Researcher: The target is a DUF3806 domain-containing protein from Propionibacteriaceae, possibly just one domain of it, and the binder is a 77-residue minibinder.

Target: MVEPGTSNQQIVELDDGQRDWLDQLLVTAAEQGIDTDVDRLAAFFEEYRSEWFAMPDAERPDPNPLITVCGAAMGRLLADELRLRWVVLHDDLGTDLALVDIDPQPMQATFFPLELVGRRWTDDEPDDLAPIFHTLAGQVREMRANPR

Starting binder: MKKLSKMKLFFEIMKKFEELAKKVEDPEEFEEKLGELLSEFFDEVLEESDEDFEELLDQFYFFFLLGIIYYKEKKRQ

Predicted starting complex, target first:
């Protein structure tokens, strides 16, 4: 899927409020042990997701706090694996929490972990977060090894 | 209540978050009152359910942290 705002992205550092919010997400993920082991994250995510979908529609809570914590956990896992850092990206659509390369790279990796995980919550696809993580990490490693 | 699914518990707690957020605008007050509210609810659930005390305590602590996240998200909007 091609993102809008093809050329007009601005990387901005997190302000204190955004950093506090992200830190809260990461602390919450750490309490569940899902921020250091992608298999634990995948199992945790699917357990909550499957229970949510098993409930009658009227009894389903807002899943966004849970999705957001899982998204932060995925982001930490990607950042540690691929040496990325948290930033805020401004574009024509708005402001998003993102991961970008720490070190200069021929082609910059950019991820939106909260969106990535959020899409998988509603998706009918059977893919777990662990295969997605490994695919993304592999793609970044291939890109870095074969720059064009 | 003999057996409480994680998601039904989450649903009940999220309703409490929503009601508290309407009454409280100060973040420190929200956190304090949320803790009191969940502690009371914890006692009710523990009394009525299977008593894996440590699992229930861990589950409630996780939901407390989700409540803080929910509140911060509402303030950002």
């Amino acid at each position: 899927m091609v993102e809008p705002g093809t050329s007009n992205q601005q990387i901005v550092e997190l302000d204190d409020g955004q950093r506090d919010w992200l830190d809260q997400l990461l602390v919450t993920a750490a309490e569940q042990g899902i921020d250091t082991d992608v298999d634990r994250l995948a199992a945790f995510f699917e357990e909550y997701r499957s229970e949510w979908f098993a409930m009658p529609d009227a009894e389903r809570p807002d899943p966004n706090p849970l999705i957001t914590v899982c998204g932060a956990a995925m982001g930490r896992l990607l950042a540690d694996e691929l040496r990325l850092r948290w930033v805020v990206l401004h574009d024509d659509l708005g402001t998003d929490l993102a991961l970008v390369d720490i070190d200069p790279q021929p082609m910059q990796a950019t991820f939106f972990p909260l969106e990535l995980v959020g899409r998988r919550w509603t998706d009918d696809e059977p893919d777990d977060l662990a295969p997605i993580f490994h695919t993304l990490a592999g793609q970044v490693r291939e890109m870095r090894a074969n720059p064009r | 209540m003999k057996k409480l699914s994680k998601m039904k518990l989450f649903f009940e707690i999220m309703k409490k978050f929503e009601e508290l957020a309407k009454k409280v605008e100060d973040p420190e007050e929200f956190e304090e009152k949320l803790g009191e509210l969940l502690s009371e609810f914890f006692d009710e659930v523990l009394e009525e359910s299977d008593e894996d005390f440590e699992e229930l305590l861990d589950q409630f602590y996780f939901f407390f942290l989700l409540g803080i996240i929910y509140y911060k998200e509402k303030k950002r909007q």

What is the site like?

Modeller: It is mostly helical, with a loop around target P61. Nonpolar target residues such as W21, F44, Y48 and P65 lie among polar ones such as Q24, T28 and E31. All structures and binding outcomes here are computed, not measured. Each design is compared with the parent sequence, the best one so far.

Researcher: What does L65H/R76Y do?

Modeller: Computed binding goes down sharply. In binder helix 3, L65 rests on target T28 and E31; histidine keeps both, reaches target Q24 and hydrogen-bonds to E31. However, tyrosine loses the arginine's contact with target W21, and binder Y61 leaves E31. Neither change can be blamed alone.

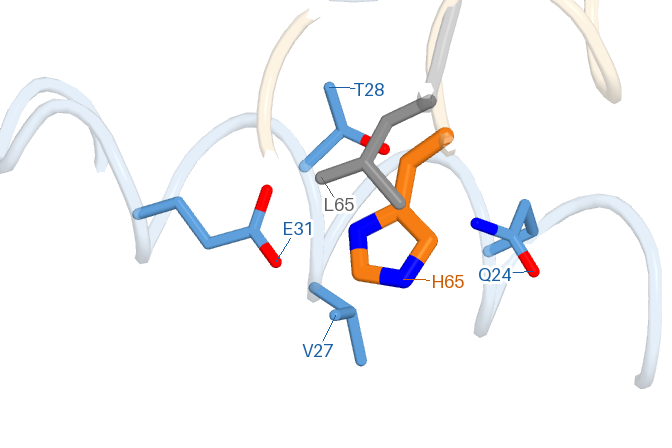
Binder L65H beside target Q24, T28 and E31, with the old side chain gray, the new one orange and the target's residues blue. These views use one predicted model apiece and draw its polar contacts as dashes; the text follows the consensus of the predictions, so the two can differ.

Researcher: And F11M, in helix 1?

Modeller: It is predicted to be harmless. The phenylalanine lies against target loop residues M55, E59, R60 and P61, while methionine keeps only M55. The ring's wider contact appears dispensable, but without a gain the parent sequence stays.

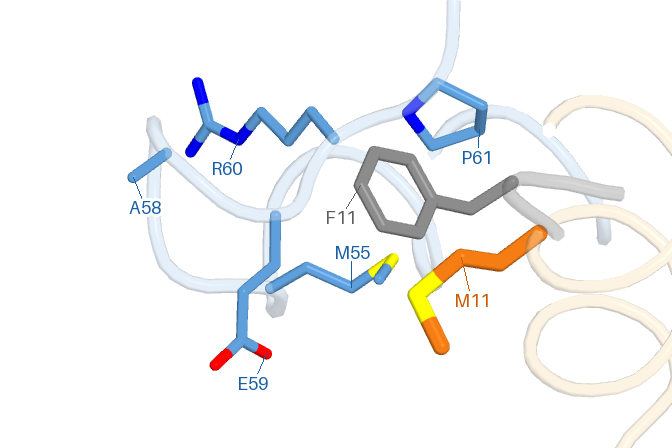
Binder F11M with target M55, E59, R60 and P61.

Researcher: How does F62I/R76Q fare?

Modeller: It brings a large predicted loss. Binder F62, in helix 3, normally nestles against target T28, Q32, F44 and L66, and binder R76 against target W21. This design cannot be placed reliably on the target, so its contacts are unknown and the two effects remain entangled.

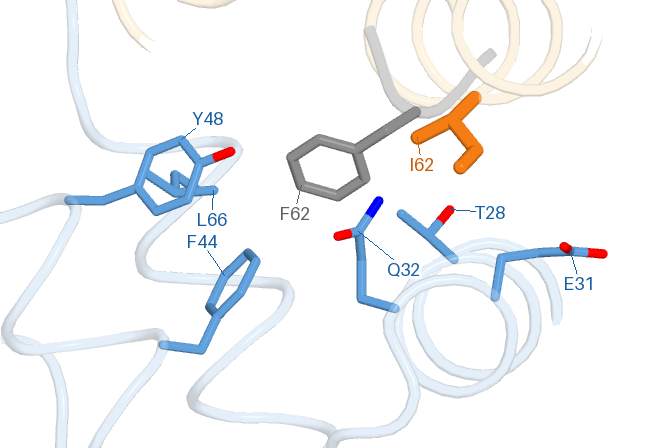
Binder F62I with target T28, Q32, F44 and L66.

Researcher: What about F62Y alone?

Modeller: That is expected to reduce affinity greatly, and again the binding arrangement is uncertain. Tyrosine adds only a hydroxyl, which suggests that the partly nonpolar spot by target F44 and L66 lacks room or a hydrogen-bond partner for it.

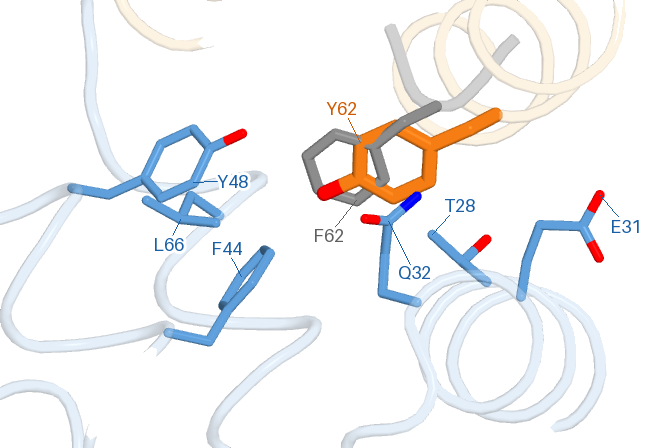
Binder F62Y with target T28, Q32, F44 and L66.

Researcher: What happens with F11L?

Modeller: Computed binding is about the same. Leucine holds target M55 and P61 but lets go of E59 and R60, while binder L66 picks up the target's L66. A smaller nonpolar side chain seems sufficient, though it is not carried forward.

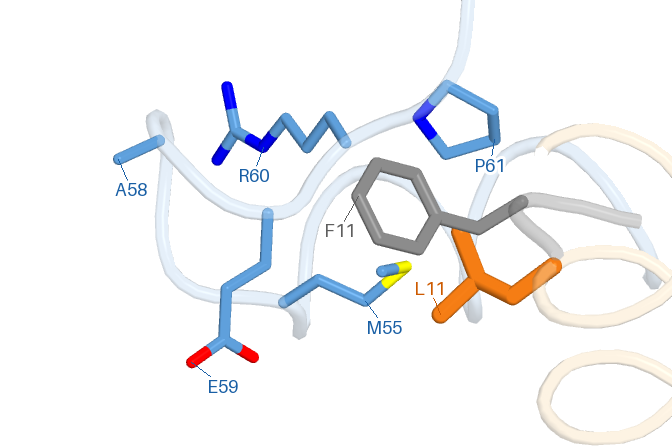
Binder F11L with target M55, E59, R60 and P61.

Researcher: And K8M, also in helix 1?

Modeller: It is predicted to be harmful. Neither lysine nor methionine makes lasting contact with the target here, so the contacts do not explain the result.

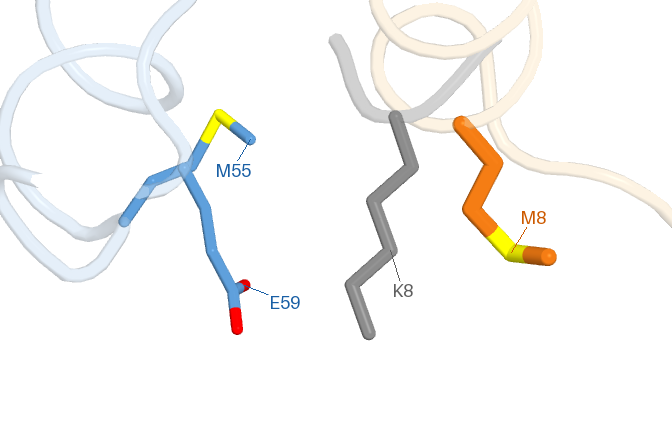
Binder K8M with target M55 and E59.

Researcher: What comes of F11L/L66K?

Modeller: Computed binding falls steeply. Binder L66, in helix 3, sits on target P65, whereas lysine meets target T28. The binder shifts, bringing its L11 against target Y48, E51 and W52 and taking its F62 off target F44. Since F11L alone is neutral, the lysine is the likely cause, perhaps because charge suits the proline's nonpolar surface poorly.

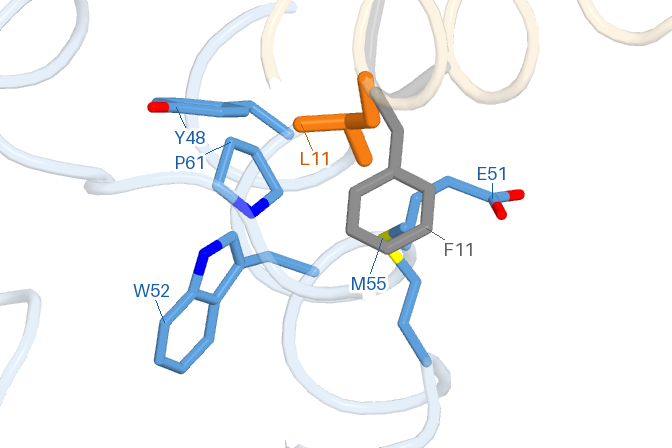
Binder F11L with target Y48, E51, W52, M55 and P61, the old binder overlaid on the new pose.

Researcher: How about L65F?

Modeller: The predicted loss is large. Phenylalanine retains the leucine's contacts with target T28 and E31 and adds V27, while binder E18 gains a hydrogen bond to the backbone of target D62. Those contacts do not account for the loss; the ring may simply be too bulky.

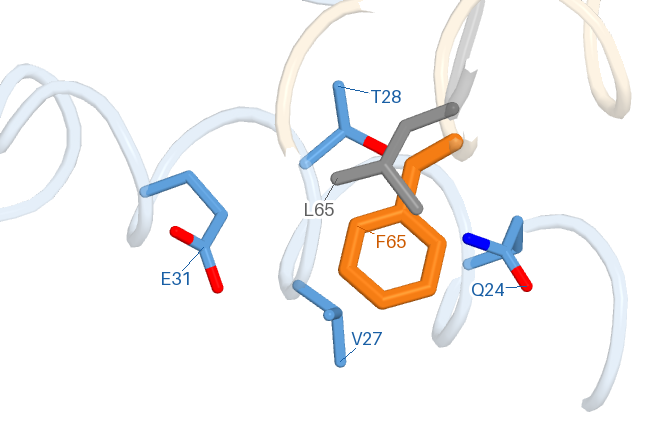
Binder L65F with target V27, T28 and E31.

Researcher: What does K6N/F11Y give?

Modeller: Affinity is expected to hold steady, and the parent sequence stays. Asparagine gives up the lysine's salt bridge to target E47 but still touches Y48. Tyrosine keeps target M55, E59 and P61, and binder K72 gains a hydrogen bond to target Q24. The salt bridge seems either dispensable or compensated.

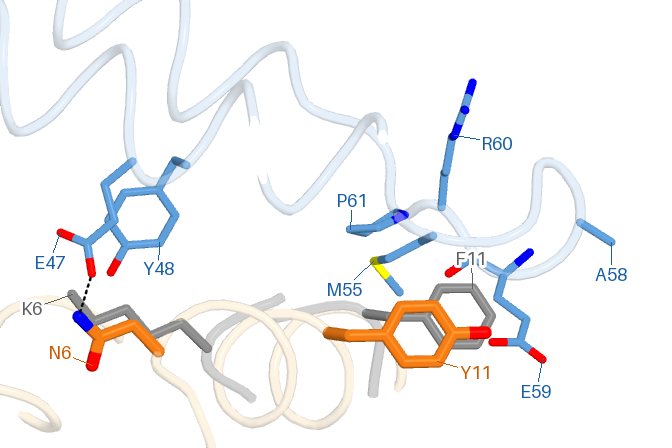
Binder K6N/F11Y with target E47, Y48, M55, E59 and P61.

Researcher: And Y61S, in helix 3?

Modeller: Computed binding goes down. The tyrosine leans on target E31, which the short serine hardly reaches. New contacts form elsewhere, with target D62 and Q24, but apparently do not make up for the missing ring.

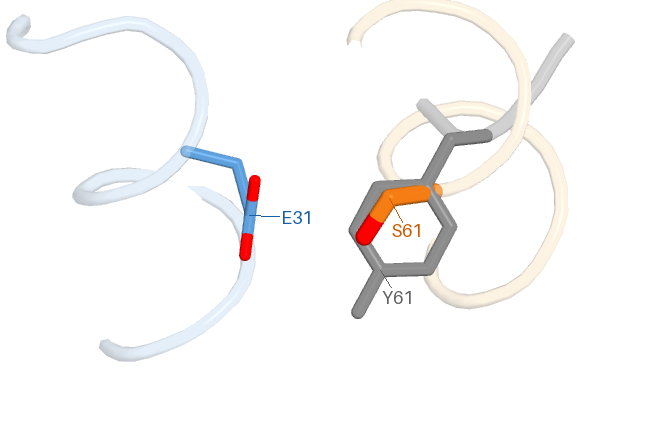
Binder Y61S with target E31.

Researcher: What is the effect of I69V, further along that helix?

Modeller: It is expected to enhance affinity, and this design becomes the parent sequence. Isoleucine touches target Q24, L25 and T28; valine, one carbon smaller, trades T28 for target P65 and V69. Binder L66 meets target L66, and binder K72 gains a salt bridge to target D20 and contact with W21. The smaller side chain may let the helix settle more snugly.

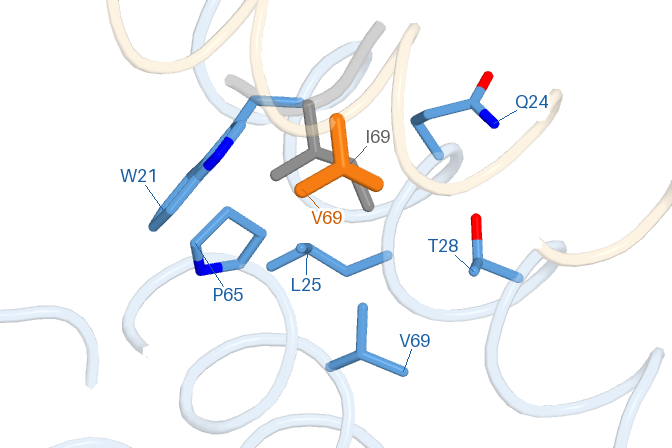
Binder I69V with target Q24, L25, T28, P65 and V69.

Researcher: What about L65K/E73D?

Modeller: The pair is predicted to be very harmful. Lysine stays on target T28 and forms a salt bridge with E31. Binder E73, in helix 3, hydrogen-bonds to target W21, which the shorter aspartate only grazes. Binder M14 also loses target P61 and P65. Either change could be responsible, and the new salt bridge does not rescue the design.

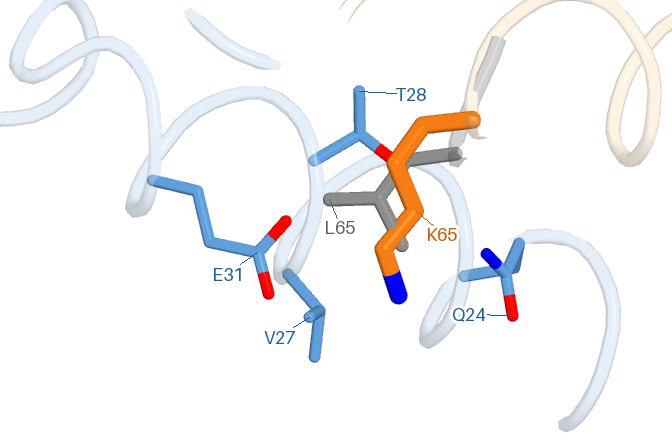
Binder L65K with target Q24, T28 and E31.

Researcher: How does the binder respond to L66Q?

Modeller: With a predicted loss. The leucine fits against target P65 and L66, while glutamine only skims them. In helix 1, contacts rearrange and binder K6 loses its salt bridge. As with lysine, a polar side chain seems a poor match for this nonpolar patch.

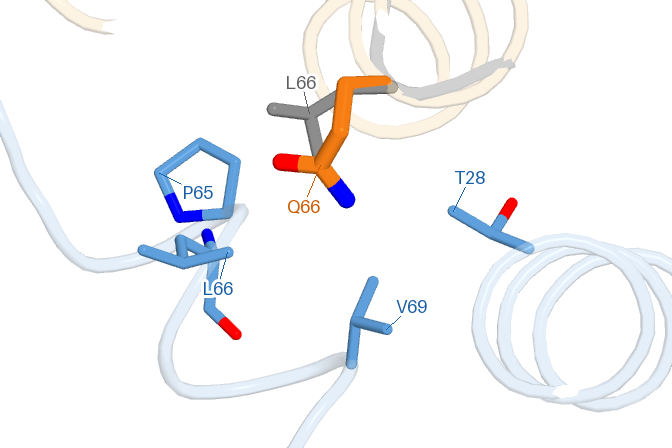
Binder L66Q with target T28, P65, L66 and V69.

Researcher: And Y61F/F62N?

Modeller: Computed binding drops a long way. Without its hydroxyl, binder residue 61 no longer holds target E31. Asparagine touches E31 in place of target T28, Q32, F44 and L66. Losing that packing plausibly matters, although the two changes are not separated.

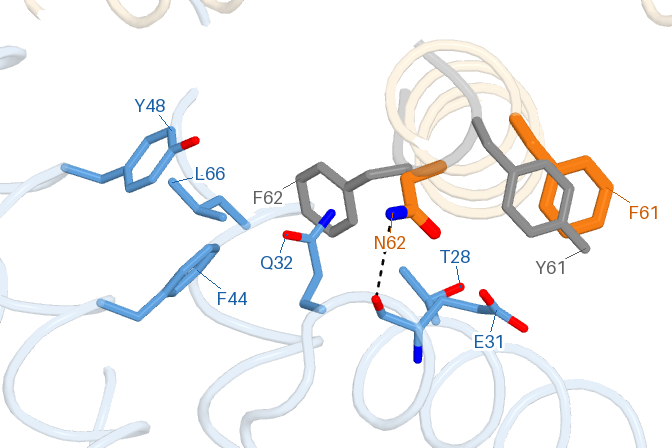
Binder Y61F/F62N with target T28, E31, Q32, F44 and L66.

Researcher: What follows from K6P/F62K?

Modeller: Affinity is expected to be much reduced. Proline loses target E47 and Y48, the new lysine reaches only target E31 and Q32, and the binder moves. Proline may disturb helix 1, and lysine cannot supply a ring's flat nonpolar face; either could contribute.

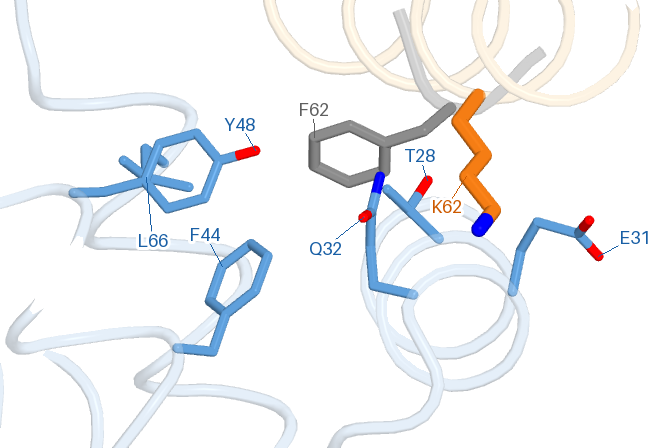
Binder F62K with target E31, Q32, F44 and L66.

Researcher: What does I13L/E73M do?

Modeller: It gives a large predicted gain and becomes the parent sequence. Methionine replaces the glutamate's hydrogen bond to target W21 with packing against W21, N64 and P65. The binder shifts, its F11 gaining target Y48 and E51 as its K6 leaves target E47 and Y48. A flexible nonpolar chain plausibly suits the tryptophan and proline rings. Binder residue 13, in helix 1, has no stable target contact before or after, but could act through the fold, so the credit stays with the pair.

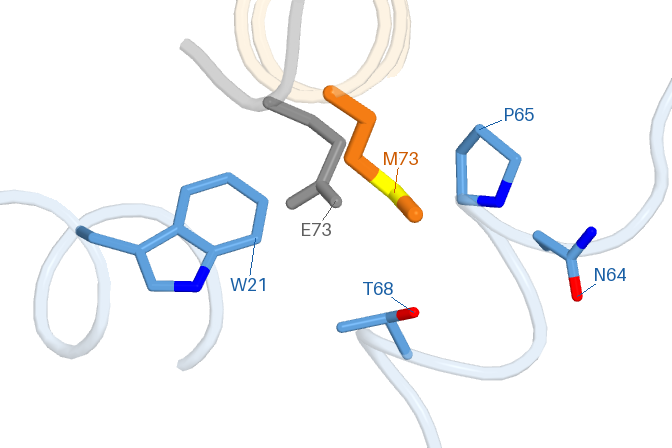
Binder E73M with target W21, N64 and P65.

Researcher: And F62S?

Modeller: That is expected to reduce affinity. The phenylalanine now covers target T28, E31, Q32 and F44, whereas serine just brushes E31 and Q32. Binder Q59 also loses its hydrogen bond to target Q32. Serine is probably too small to fill the space.

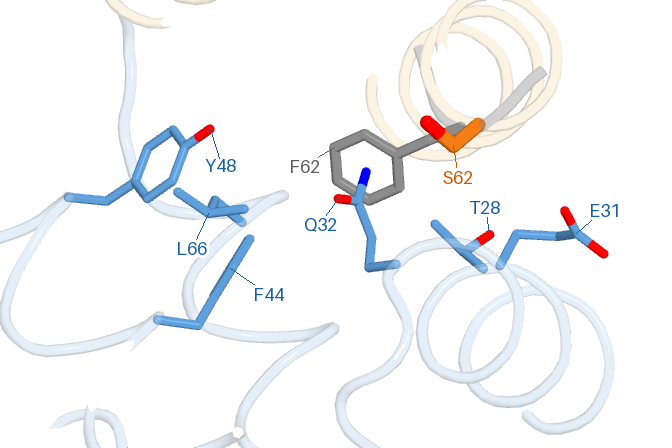
Binder F62S with target T28, E31, Q32 and F44.

Researcher: How about F11L/F62K?

Modeller: Computed binding goes far down. Leucine preserves the contacts of binder F11 with target Y48, E51, W52, M55 and P61, but lysine retains only target E31, and the hydrogen bonds to target Q32 and Q24 disappear. This points to F62K, although F11L alone is shown to be neutral only in an earlier parent sequence.

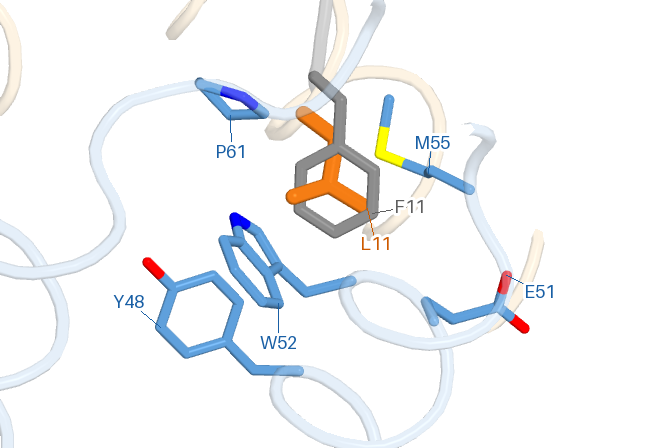
Binder F11L with target Y48, E51, W52, M55 and P61.

Researcher: Which design is best overall?

Modeller: The one carrying I13L/I69V/E73M, with a large predicted gain over the start and a confidently modelled interface.

Final binder: MKKLSKMKLFFELMKKFEELAKKVEDPEEFEEKLGELLSEFFDEVLEESDEDFEELLDQFYFFFLLGIVYYKMKKRQ

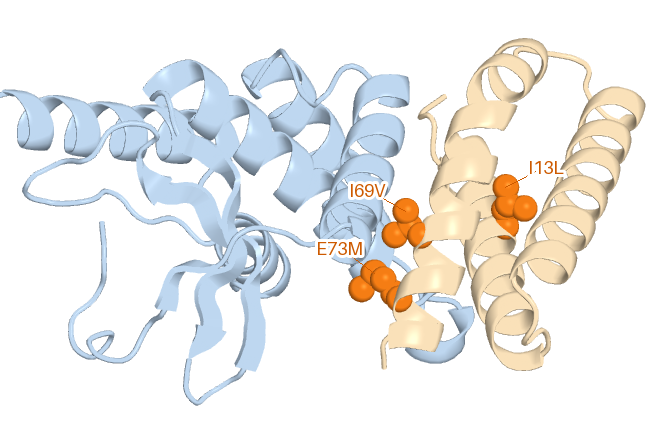
The final complex, with the target pale blue, the binder pale orange and side chains that differ from the start as orange spheres.

Researcher: So what does this target want from a binder?

Modeller: The predictions favor a closely fitted, largely nonpolar face on binder helix 3. That means phenylalanine at 62 against target T28, Q32 and F44, leucine at 65 by target T28, leucine at 66 on target P65 and L66, and tyrosine at 61 on target E31. They prefer valine to isoleucine at 69, and methionine at 73, by target W21 and P65, when paired with leucine at 13.

On helix 1, binder M7, F11 and M14 cover the region around target Y48 and P61. Position 11 appears tolerant, accepting methionine, leucine or tyrosine in the designs that keep the starting pose. The predictions argue against replacing binder F62, even with tyrosine, against polar residues at 66, and against serine at 61 or methionine at 8. They also disfavor phenylalanine at 65, and possibly histidine or lysine, even though each adds an interaction with the target.